# Shaping a nanobody against a Planctomycetota cytoplasmic protein

The surface covered by this nanobody is largely helical, a strip of exposed hydrophobic side chains with acidic residues along one edge. It belongs to a cytoplasmic protein from Planctomycetota, and the sequence used may be one domain of that protein. Every structure and outcome described here is computed, and none has been measured.

Target sequence: MAKYYVQSGNVRVVLEADDAEKAALWVVHKTMQQVIPVYEDDELSPEEKSEVSLLQGLMVLGNTIQVSEQGFDRLDALELDTFELMVHWNQLMIALDRLAAVLE

Starting nanobody (VHH): QVQLQESGGGLVEAGGSLRLSCLGSGLISSFKIIGWFRQAPGKEREFVASILIRKGSTNYADSVKGRFTISRDNAKNTVYLQMSSLKPEDTAVYYCAGITLDWKLVWGQGTQVTVSS

The predicted pose of the binder on its target:
């Protein structure tokens, strides 16, 4: 476990994680929990809801996520592609949902 | 490789209407979702509207509900944003973007909309 400074757009978070990618993934997770789409139709599938949420999440995070153990605004920060991490996060959420359904 | 291109921007008086087009270089059925975003000078980019390509379901930002309509025309390979009751605060560069079936993000280059008071 190490302490990571994670930033993307206006988001700045400090947290402990096993590695930089997991730190960034946690920040994606927290961000996406706050994106709640409002549907006129209200009968979208979980996959359809996640597609809307992914598109809307692009408004909260920047194009990249920067991660450093040393502080914010570091030139030497690890730079990760935001959308790739958002897709990874979404796939993890779908896998967890499918596992939960199997274990019921 | 599918690309998106916006058109239809311009100058319009407050209270007026304008229709933006987002044309795909390939089939828009190759997208899961297409949406419109906008960015005014000195401000963060904001979500405007989205449409799920297969189902046709739409979603709107609160600031544009009742004034803007997103739609698709598969035959013309185009997604539209019909803007009505335009206000000066709608002035921005408008971008379309989409997520493909193979999970790639595609952005257009943007079209300027200017609403004069």
């Amino acid at each position: 476990m190490a302490k990571y400074y994670v930033q993307s757009g206006n988001v700045r978070v400090v947290l402990e994680a096993d590695d930089a990618e997991k730190a960034a993934l946690w920040v994606v997770h927290k961000t996406m929990q706050q994106v709640i789409p409002v549907y006129e139709d209200d009968e979208l599938s979980p996959e359809e809801k996640s597609e809307v949420s992914l598109l809307q999440g692009l408004m909260v995070l920047g194009n990249t996520i920067q991660v450093s153990e040393q502080g914010f605004d570091r030139l030497d920060a690890l730079e990760l592609d935001t959308f790739e991490l958002m897709v990874h996060w979404n796939q993890l959420m779908i896998a967890l949902d499918r596992l939960a359904a199997v274990l019921e | 490789q599918v690309q998106l291109q916006e058109s239809g921007g311009g100058l319009v008086e407050a209270g007026g209407s304008l229709r933006l087009s987002c044309l795909g270089s390939g089939l828009i059925s190759s997208f899961k979702i297409i949406g419109w975003f906008r960015q005014a000078p000195g401000k963060e980019r904001e979500f405007v509207a989205s449409i799920l390509i297969r189902k046709g379901s739409t979603n709107y930002a609160d600031s544009v509900k009742g004034r803007f309509t997103i739609s698709r025309d598969n035959a013309k390979n185009t997604v539209y944003l019909q803007m009505s009751s335009l206000k000066p605060e709608d002035t921005a560069v408008y971008y379309c973007a989409g997520i493909t079936l193979d999970w790639k993000l595609v952005w257009g280059q943007g079209t300027q909309v200017t609403v004069s008071s």

Residues are numbered sequentially along each chain, without an antibody numbering scheme. Each step mutates the working design, the best found so far, and is judged against it. Mutations always refer to the binder.

## CDR1, CDR2 and the acidic edge

The first step combines Lys32Arg in CDR1 with Leu52Pro in CDR2. Lys32 forms a salt bridge with the target's Glu51, while Leu52 rests against its Leu44, Glu48 and Val52. The variant is predicted to bind far less avidly than the working design. No reliable complex emerges. Arginine keeps the charge, so suspicion falls on proline, which restricts the backbone and loses leucine's reach, but the two effects cannot be separated.

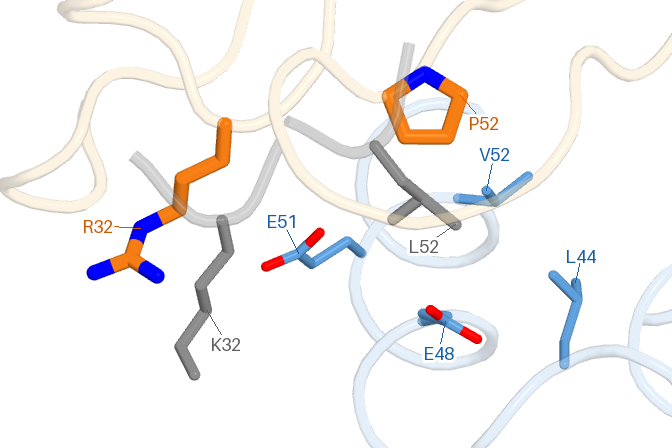
Leu52Pro and Lys32Arg near target Leu44, Glu48, Glu51 and Val52, with old side chains in gray, new ones in orange and target residues in blue. Dashes in these pictures mark polar contacts in a single prediction; the text goes by what most predictions agree on, which may be fewer bonds.

Lys32Ile and Leu52Phe alter the same salt bridge and the same packing site. Against the working design, predicted binding is much worse. Again the nanobody finds no convincing placement. Isoleucine cannot pair with the target's Glu51, and a rigid ring may fit poorly where leucine sat; either could be responsible.

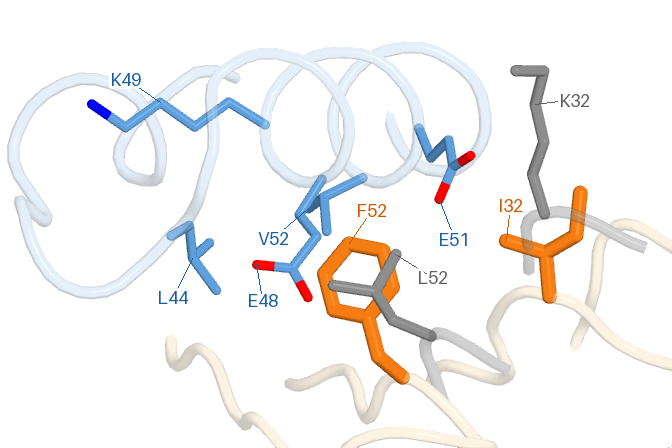
Leu52Phe and Lys32Ile beside target Leu44, Glu48, Glu51 and Val52.

Leu52Tyr changes only the residue lying on the target's Leu44, Glu48 and Val52. This is expected to make an inferior binder. Tyrosine keeps all three contacts and adds a hydrogen bond to the backbone of Glu48, while the binder's Trp103 gains contact with target Glu51. These gains do not explain the decline, though the larger ring may be awkward to accommodate.

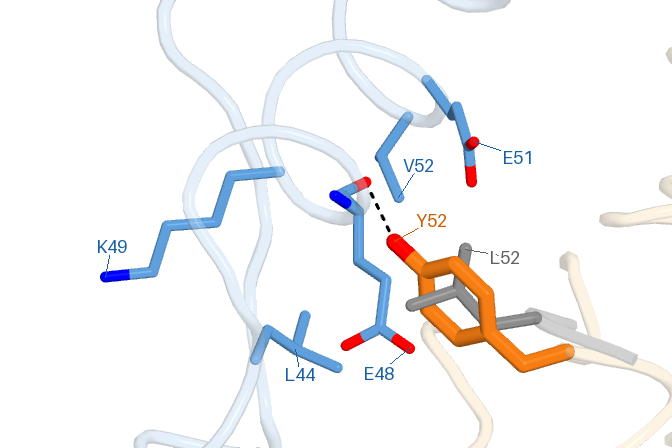
Leu52Tyr among target Leu44, Glu48, Lys49 and Val52.

Leu52Asn is next paired with Lys55Leu, also in CDR2. Alongside the packing of Leu52, Lys55 donates a hydrogen bond to the backbone of target Glu43 and forms a salt bridge with Glu48. The modelled variant associates far less readily than the working design. Its position on the target is uncertain. Together the mutations put a polar group on a nonpolar patch and remove a positive charge from an acidic one, plausibly mismatching both.

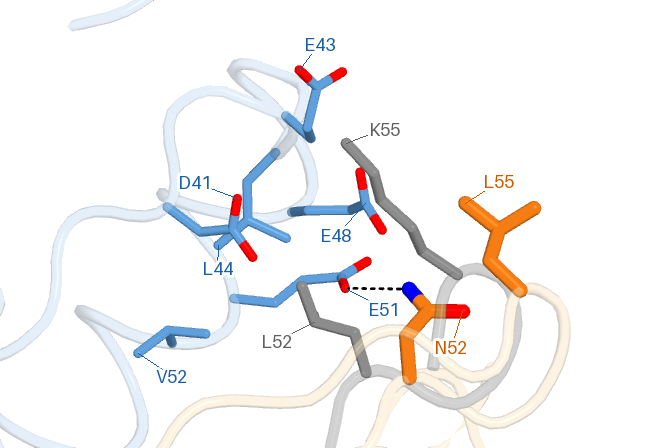
Leu52Asn and Lys55Leu near target Glu43, Leu44, Glu48 and Val52.

Lys55Arg revisits the residue that engages target Glu43 and Glu48, together with Leu105Val in CDR3, where leucine lies against the target's Leu58 and Phe83. With both mutations, the complex is predicted to be less stable. Arginine preserves the hydrogen bond and salt bridge and packs against Glu48, valine keeps both of leucine's partners, and the binder's Ile99 reaches target Leu54. The shorter valine may pack less snugly, but no lost contact accounts for the result.

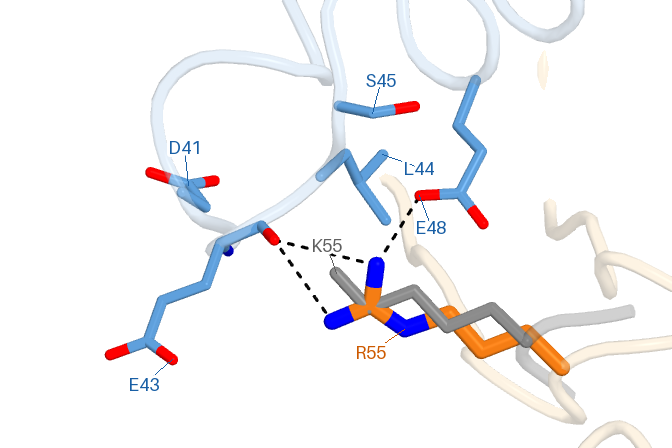
Lys55Arg beside target Glu43, Leu44 and Glu48.

## The hydrophobic face around target Leu55

Gly35Phe places a ring at a CDR1 position where glycine only grazes the target's Leu55. The prediction is a large regression from the working design. No dependable binding arrangement is found. The space above glycine probably accommodates the target helix or neighbouring binder side chains, leaving too little room for phenylalanine.

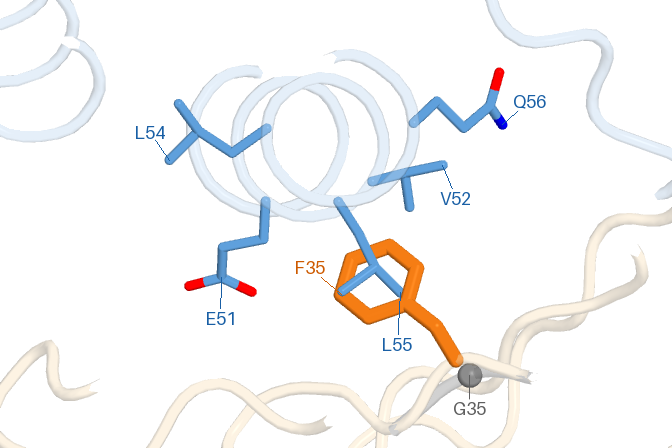
Gly35Phe near target Val52, Leu55 and Gln56, with the variant laid onto the earlier design's pose.

Ile33Val in CDR1 comes with Ser57Thr in CDR2. Ile33 spans the target's Glu51, Val52 and Leu55, whereas Ser57 merely brushes its Leu44. This variant is predicted to bind less avidly than the working design. Valine retains only Leu55, although threonine now packs against Leu44 and the binder's Ile99 meets target Leu54. The reduced reach at position 33 may outweigh those additions.

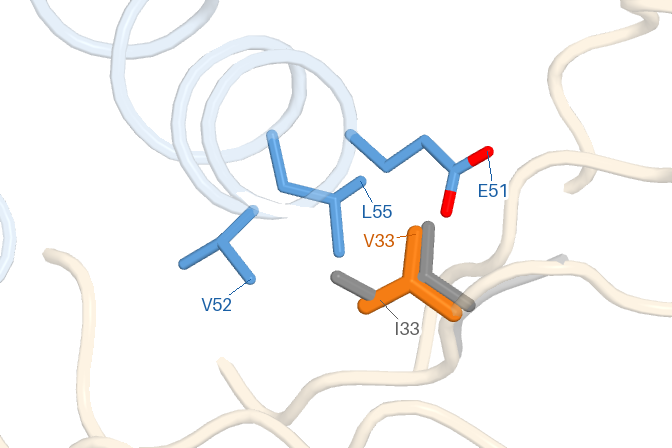
Ile33Val facing target Glu51, Val52 and Leu55.

Ile99Leu rearranges a CDR3 side chain that sits against the target's Leu55 and Phe83. Compared with the working design, it is predicted to bind worse. Leucine touches the same two residues and has the same volume, so the exact shape, with isoleucine's branch close to the backbone, seems to matter.

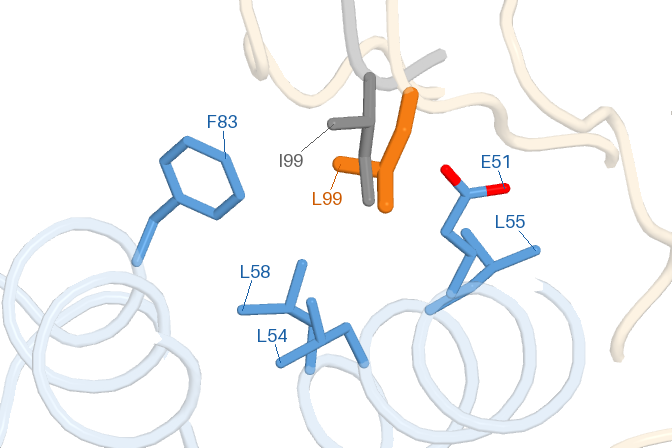
Ile99Leu near target Leu55, Leu58 and Phe83.

Ile99Val shortens the same contact with target Leu55 and Phe83 while keeping that branch. The computed result is a far inferior binder. It has no well-defined docking position. Taken with the leucine variant, this suggests that the site needs both the length and the branching of isoleucine.

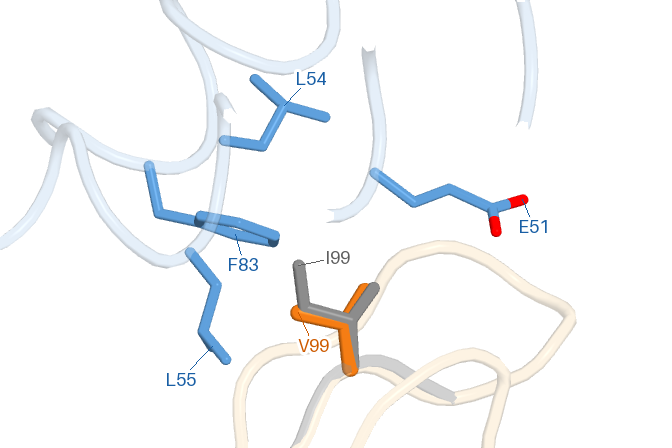
Ile99Val near target Leu55 and Phe83, with the variant laid onto the earlier design's pose.

## Position 105 and the flanks of the helix

Asn59Thr in CDR2 is combined with Leu105Pro. Asn59 lies at the fringe of the target's Val38, Val52 and Gln56, and Leu105 covers its Leu58 and Phe83. The variant is expected to associate less readily than the working design. Threonine packs against Val52, while proline keeps Phe83 but loses Leu58. Elsewhere, the binder's Phe37, Ile99 and Trp107 pick up target Gln56, Leu54 and Leu58, respectively. Proline may distort CDR3 at a cost these contacts cannot repay, although its effect is not isolated.

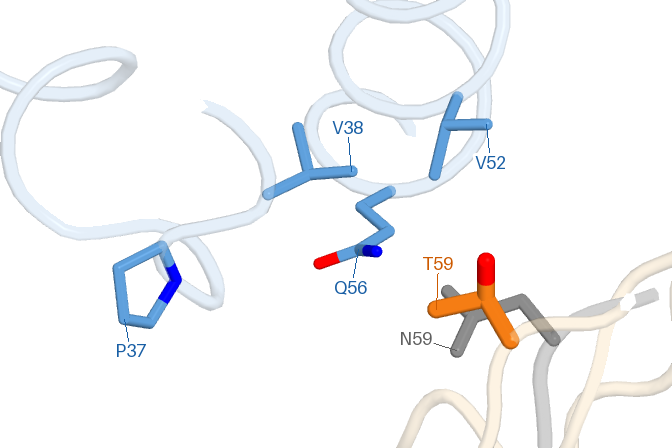
Asn59Thr near target Val38, Val52 and Gln56.

Ile33Val returns, now with Ala97Pro at the base of CDR3. Ile33 contacts target Glu51, Val52 and Leu55, and Ala97 has only marginal contact with Leu55. Given these mutations, the modelled complex is less stable. Valine loses Val52, proline packs against Leu55, and the binder's Glu44 meets the target's Asn10. Both variants with valine at position 33 lose Val52, which points to that shortening without proving it responsible.

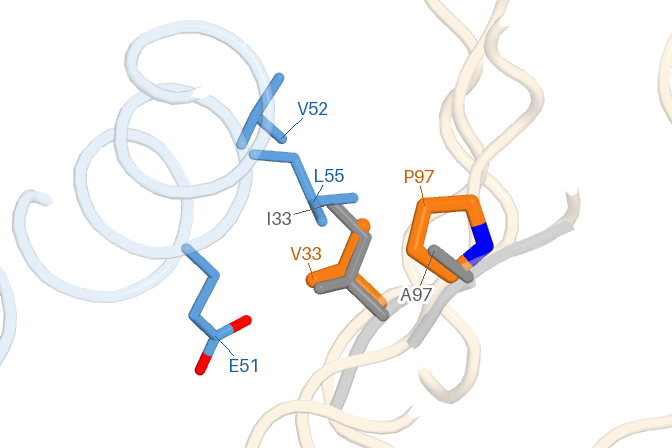
Ile33Val and Ala97Pro beside target Glu51, Val52 and Leu55.

Lys55Gln and Leu105Glu replace, respectively, the partner of target Glu43 and Glu48 and the partner of target Leu58 and Phe83. The pair marks a steep predicted decline from the working design. A credible complex is no longer obtained. Glutamine cannot form a salt bridge, and glutamate brings a charge onto a nonpolar surface, so both are plausible liabilities.

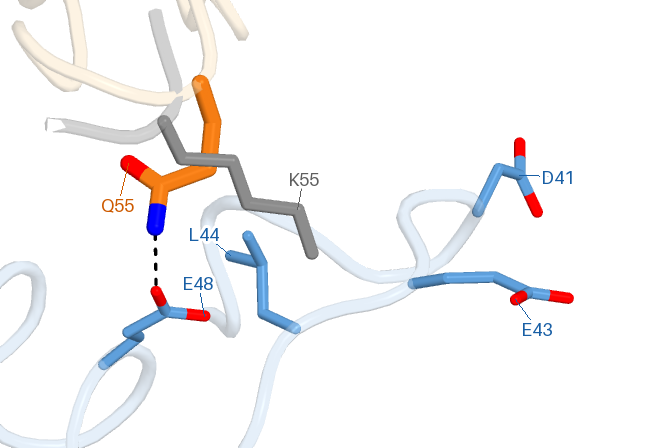
Lys55Gln near target Asp41, Glu43 and Glu48.

Leu105Trp, made alone, enlarges the side chain against the target's Leu58 and Phe83. The variant is predicted to bind much less avidly than the working design. It does not settle into a trustworthy orientation. Tryptophan is hydrophobic, but its broad, rigid ring probably exceeds the space available.

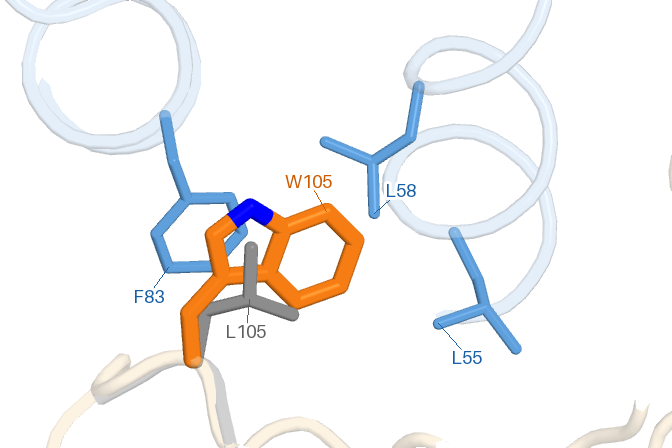
Leu105Trp near target Leu58 and Phe83, with the variant laid onto the earlier design's pose.

## The bases of CDR2 and CDR3

Ser50Asp introduces a charge in CDR2, where serine makes only glancing contact with the target's Val52 and Leu55. Relative to the working design, it is predicted to bind better, and it is carried forward. Aspartate packs against target Tyr39 and forms hydrogen bonds with both Tyr39 and Gln56. The tyrosine hydroxyl and glutamine amide are good donors for a carboxylate, which probably explains why an acid suits this spot on an otherwise acidic target.

The nanobody also shifts. Its Lys32, Ile33 and Leu52 gain packing against target Leu55, Met59 and Tyr39, respectively. Ile33 leaves target Val52, the binder's Phe37 leaves Leu55, and Lys32 stops packing against Glu51 while keeping the salt bridge.

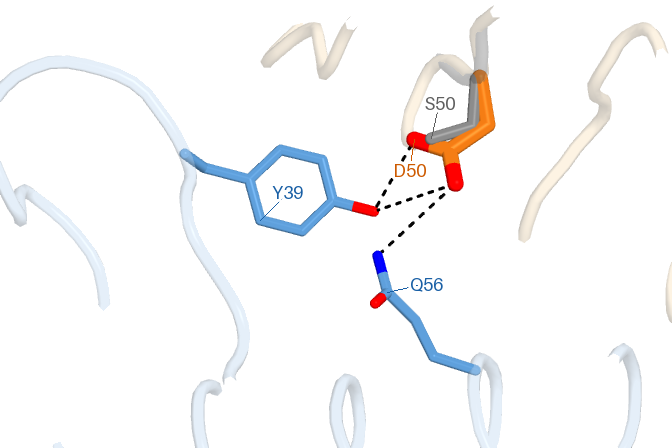
Ser50Asp with target Tyr39 and Gln56, the old binder laid onto the new pose.

Gly98Val and Leu105Trp are then made in CDR3. In the shifted complex, Gly98 skims target Met59, while Leu105 packs against Met59 and Gly62 and makes a backbone hydrogen bond to Asn63. The pair is expected to make the binder far inferior to the working design. Valine finds no consistent partner. Tryptophan keeps the Asn63 bond, packs against Leu58 and Met59, and hydrogen-bonds to the Leu58 backbone, and the binder's Phe47 gains Met59. However, Ile33 loses target Leu55 and Met59, and Ile99 loses Met59. The large ring may push the hydrophobic core apart, consistent with its earlier result, though valine could contribute.

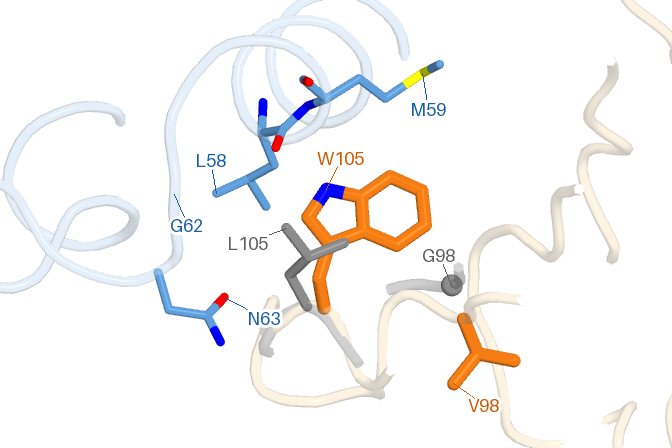
Leu105Trp and Gly98Val near target Leu58, Met59, Gly62 and Asn63.

Lys32Tyr is accompanied by the reversion Asp50Ser. Lys32 pairs with target Glu51 and leans on Leu55, while Asp50 bonds to Tyr39 and Gln56. In the prediction, this variant associates much less readily than the working design. No clear binding mode remains. Two polar anchors are removed together, and since the starting design docks with serine at position 50, losing lysine probably adds to the damage.

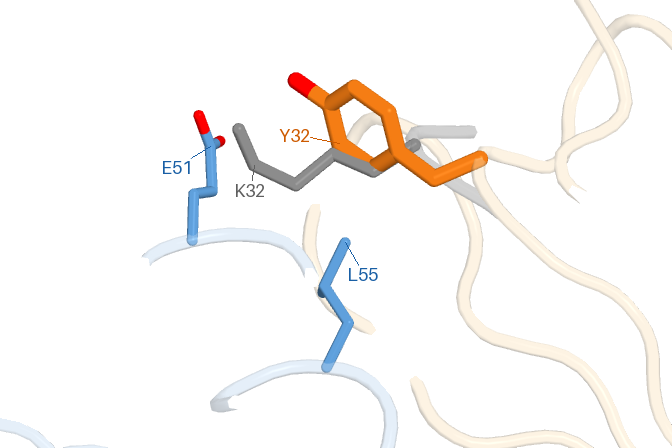
Lys32Tyr beside target Glu51 and Leu55.

Gly98Ile is paired with Lys104Asn, also in CDR3. Gly98 is at the margin of target Met59, and Lys104 forms a salt bridge with target Asp81. With these changes the complex is predicted to be about as stable as before, and the working design is retained. Isoleucine makes no lasting target contact, and asparagine only brushes Asn63. The Asp81 salt bridge thus appears dispensable, unless the two mutations offset each other.

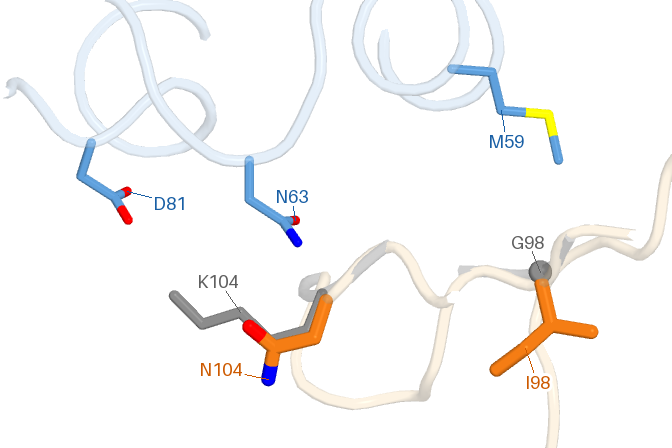
Lys104Asn and Gly98Ile near target Met59, Asn63 and Asp81.

## Around target Met59 and Glu48

Ile33Val is now made alone, with isoleucine resting on the target's Leu55 and Met59. The computed outcome is a regression from the working design. Valine keeps Leu55 but loses Met59. With the mutation isolated, the likely reading is that isoleucine's extra carbon lets it span neighbouring turns of the helix in either orientation of the nanobody.

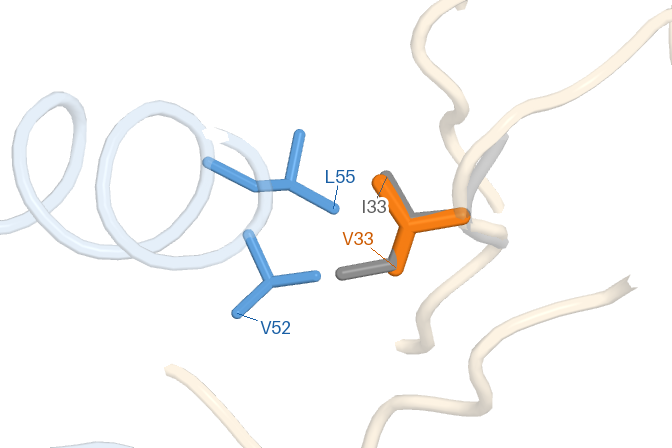
Ile33Val near target Val52 and Leu55, the old binder laid onto the new pose.

Lys55Arg is combined with Gly98Ala. Lys55 bonds to the backbone of target Glu43, packs against Leu44 and pairs with Glu48, while Gly98 scarcely reaches Met59. This variant is expected to bind more avidly than the working design, and both mutations are kept. Arginine retains Leu44 and the salt bridge but gives up the Glu43 bond, alanine remains marginal to Met59, and the binder's Leu52 loses target Leu44. The contacts do not explain the gain. Alanine may steady CDR3, or arginine may suit the shifted orientation; since arginine also appeared in a variant predicted to be weaker, neither can claim the credit.

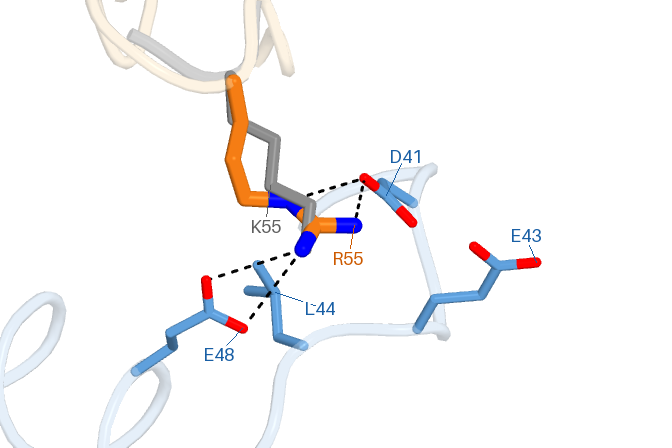
Lys55Arg beside target Glu43, Leu44 and Glu48.

## The resulting interface

The best design carries Ser50Asp, Lys55Arg and Gly98Ala. It is predicted to bind far better than the starting nanobody, and its interface is modelled with confidence.

Final sequence: QVQLQESGGGLVEAGGSLRLSCLGSGLISSFKIIGWFRQAPGKEREFVADILIRRGSTNYADSVKGRFTISRDNAKNTVYLQMSSLKPEDTAVYYCAAITLDWKLVWGQGTQVTVSS

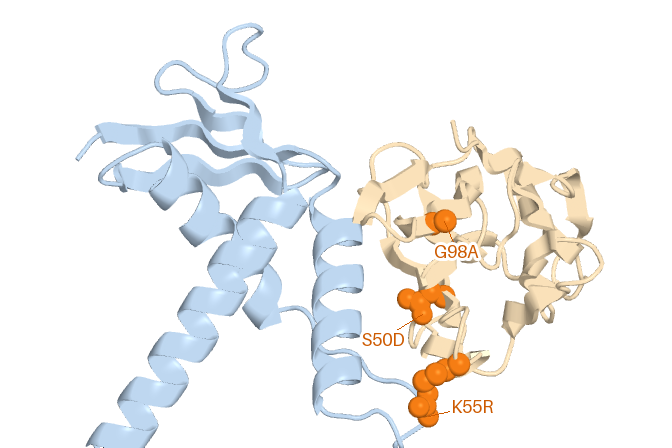
The whole final complex, with the target in pale blue, the binder in pale orange and side chains that differ from the start as orange spheres.

## What the target wants from a binder

The predictions favor a closely fitted hydrophobic core over the target's Leu55, Leu58 and Met59. The binder supplies it through Ile33, Ile99 and Leu105, supported by Phe37 on Met59 and by Trp103 on Glu51, Leu54, Leu55 and Phe83. Isoleucine is preferred at positions 33 and 99, and leucine at 105, where the backbone also bonds to target Asn63.

Around this core, they favor aspartate at binder position 50, hydrogen-bonded to target Tyr39, with the binder's Leu52, Ser57 and Asn59 packed against the same tyrosine. The acidic edge is best met by positive side chains, with Lys32 facing target Glu51 and Arg54 and Arg55 facing Glu48. Every variant that loses the charge at 32 or 55 fares far worse, though always alongside a second mutation. Lys104, opposite target Asp81, seems less important, and position 98 carries alanine without a clear role at the interface.

The predictions argue against large rings at binder positions 35 and 105, tyrosine at 52, shortening either core isoleucine and swapping Ile99 for leucine. Proline at 52, 97 or 105 and glutamate at 105 are also suspect, on evidence from paired mutations only. Several variants predicted to be weaker gain contacts, so what the models favor is a side chain whose shape and charge match its site while leaving the core packing intact.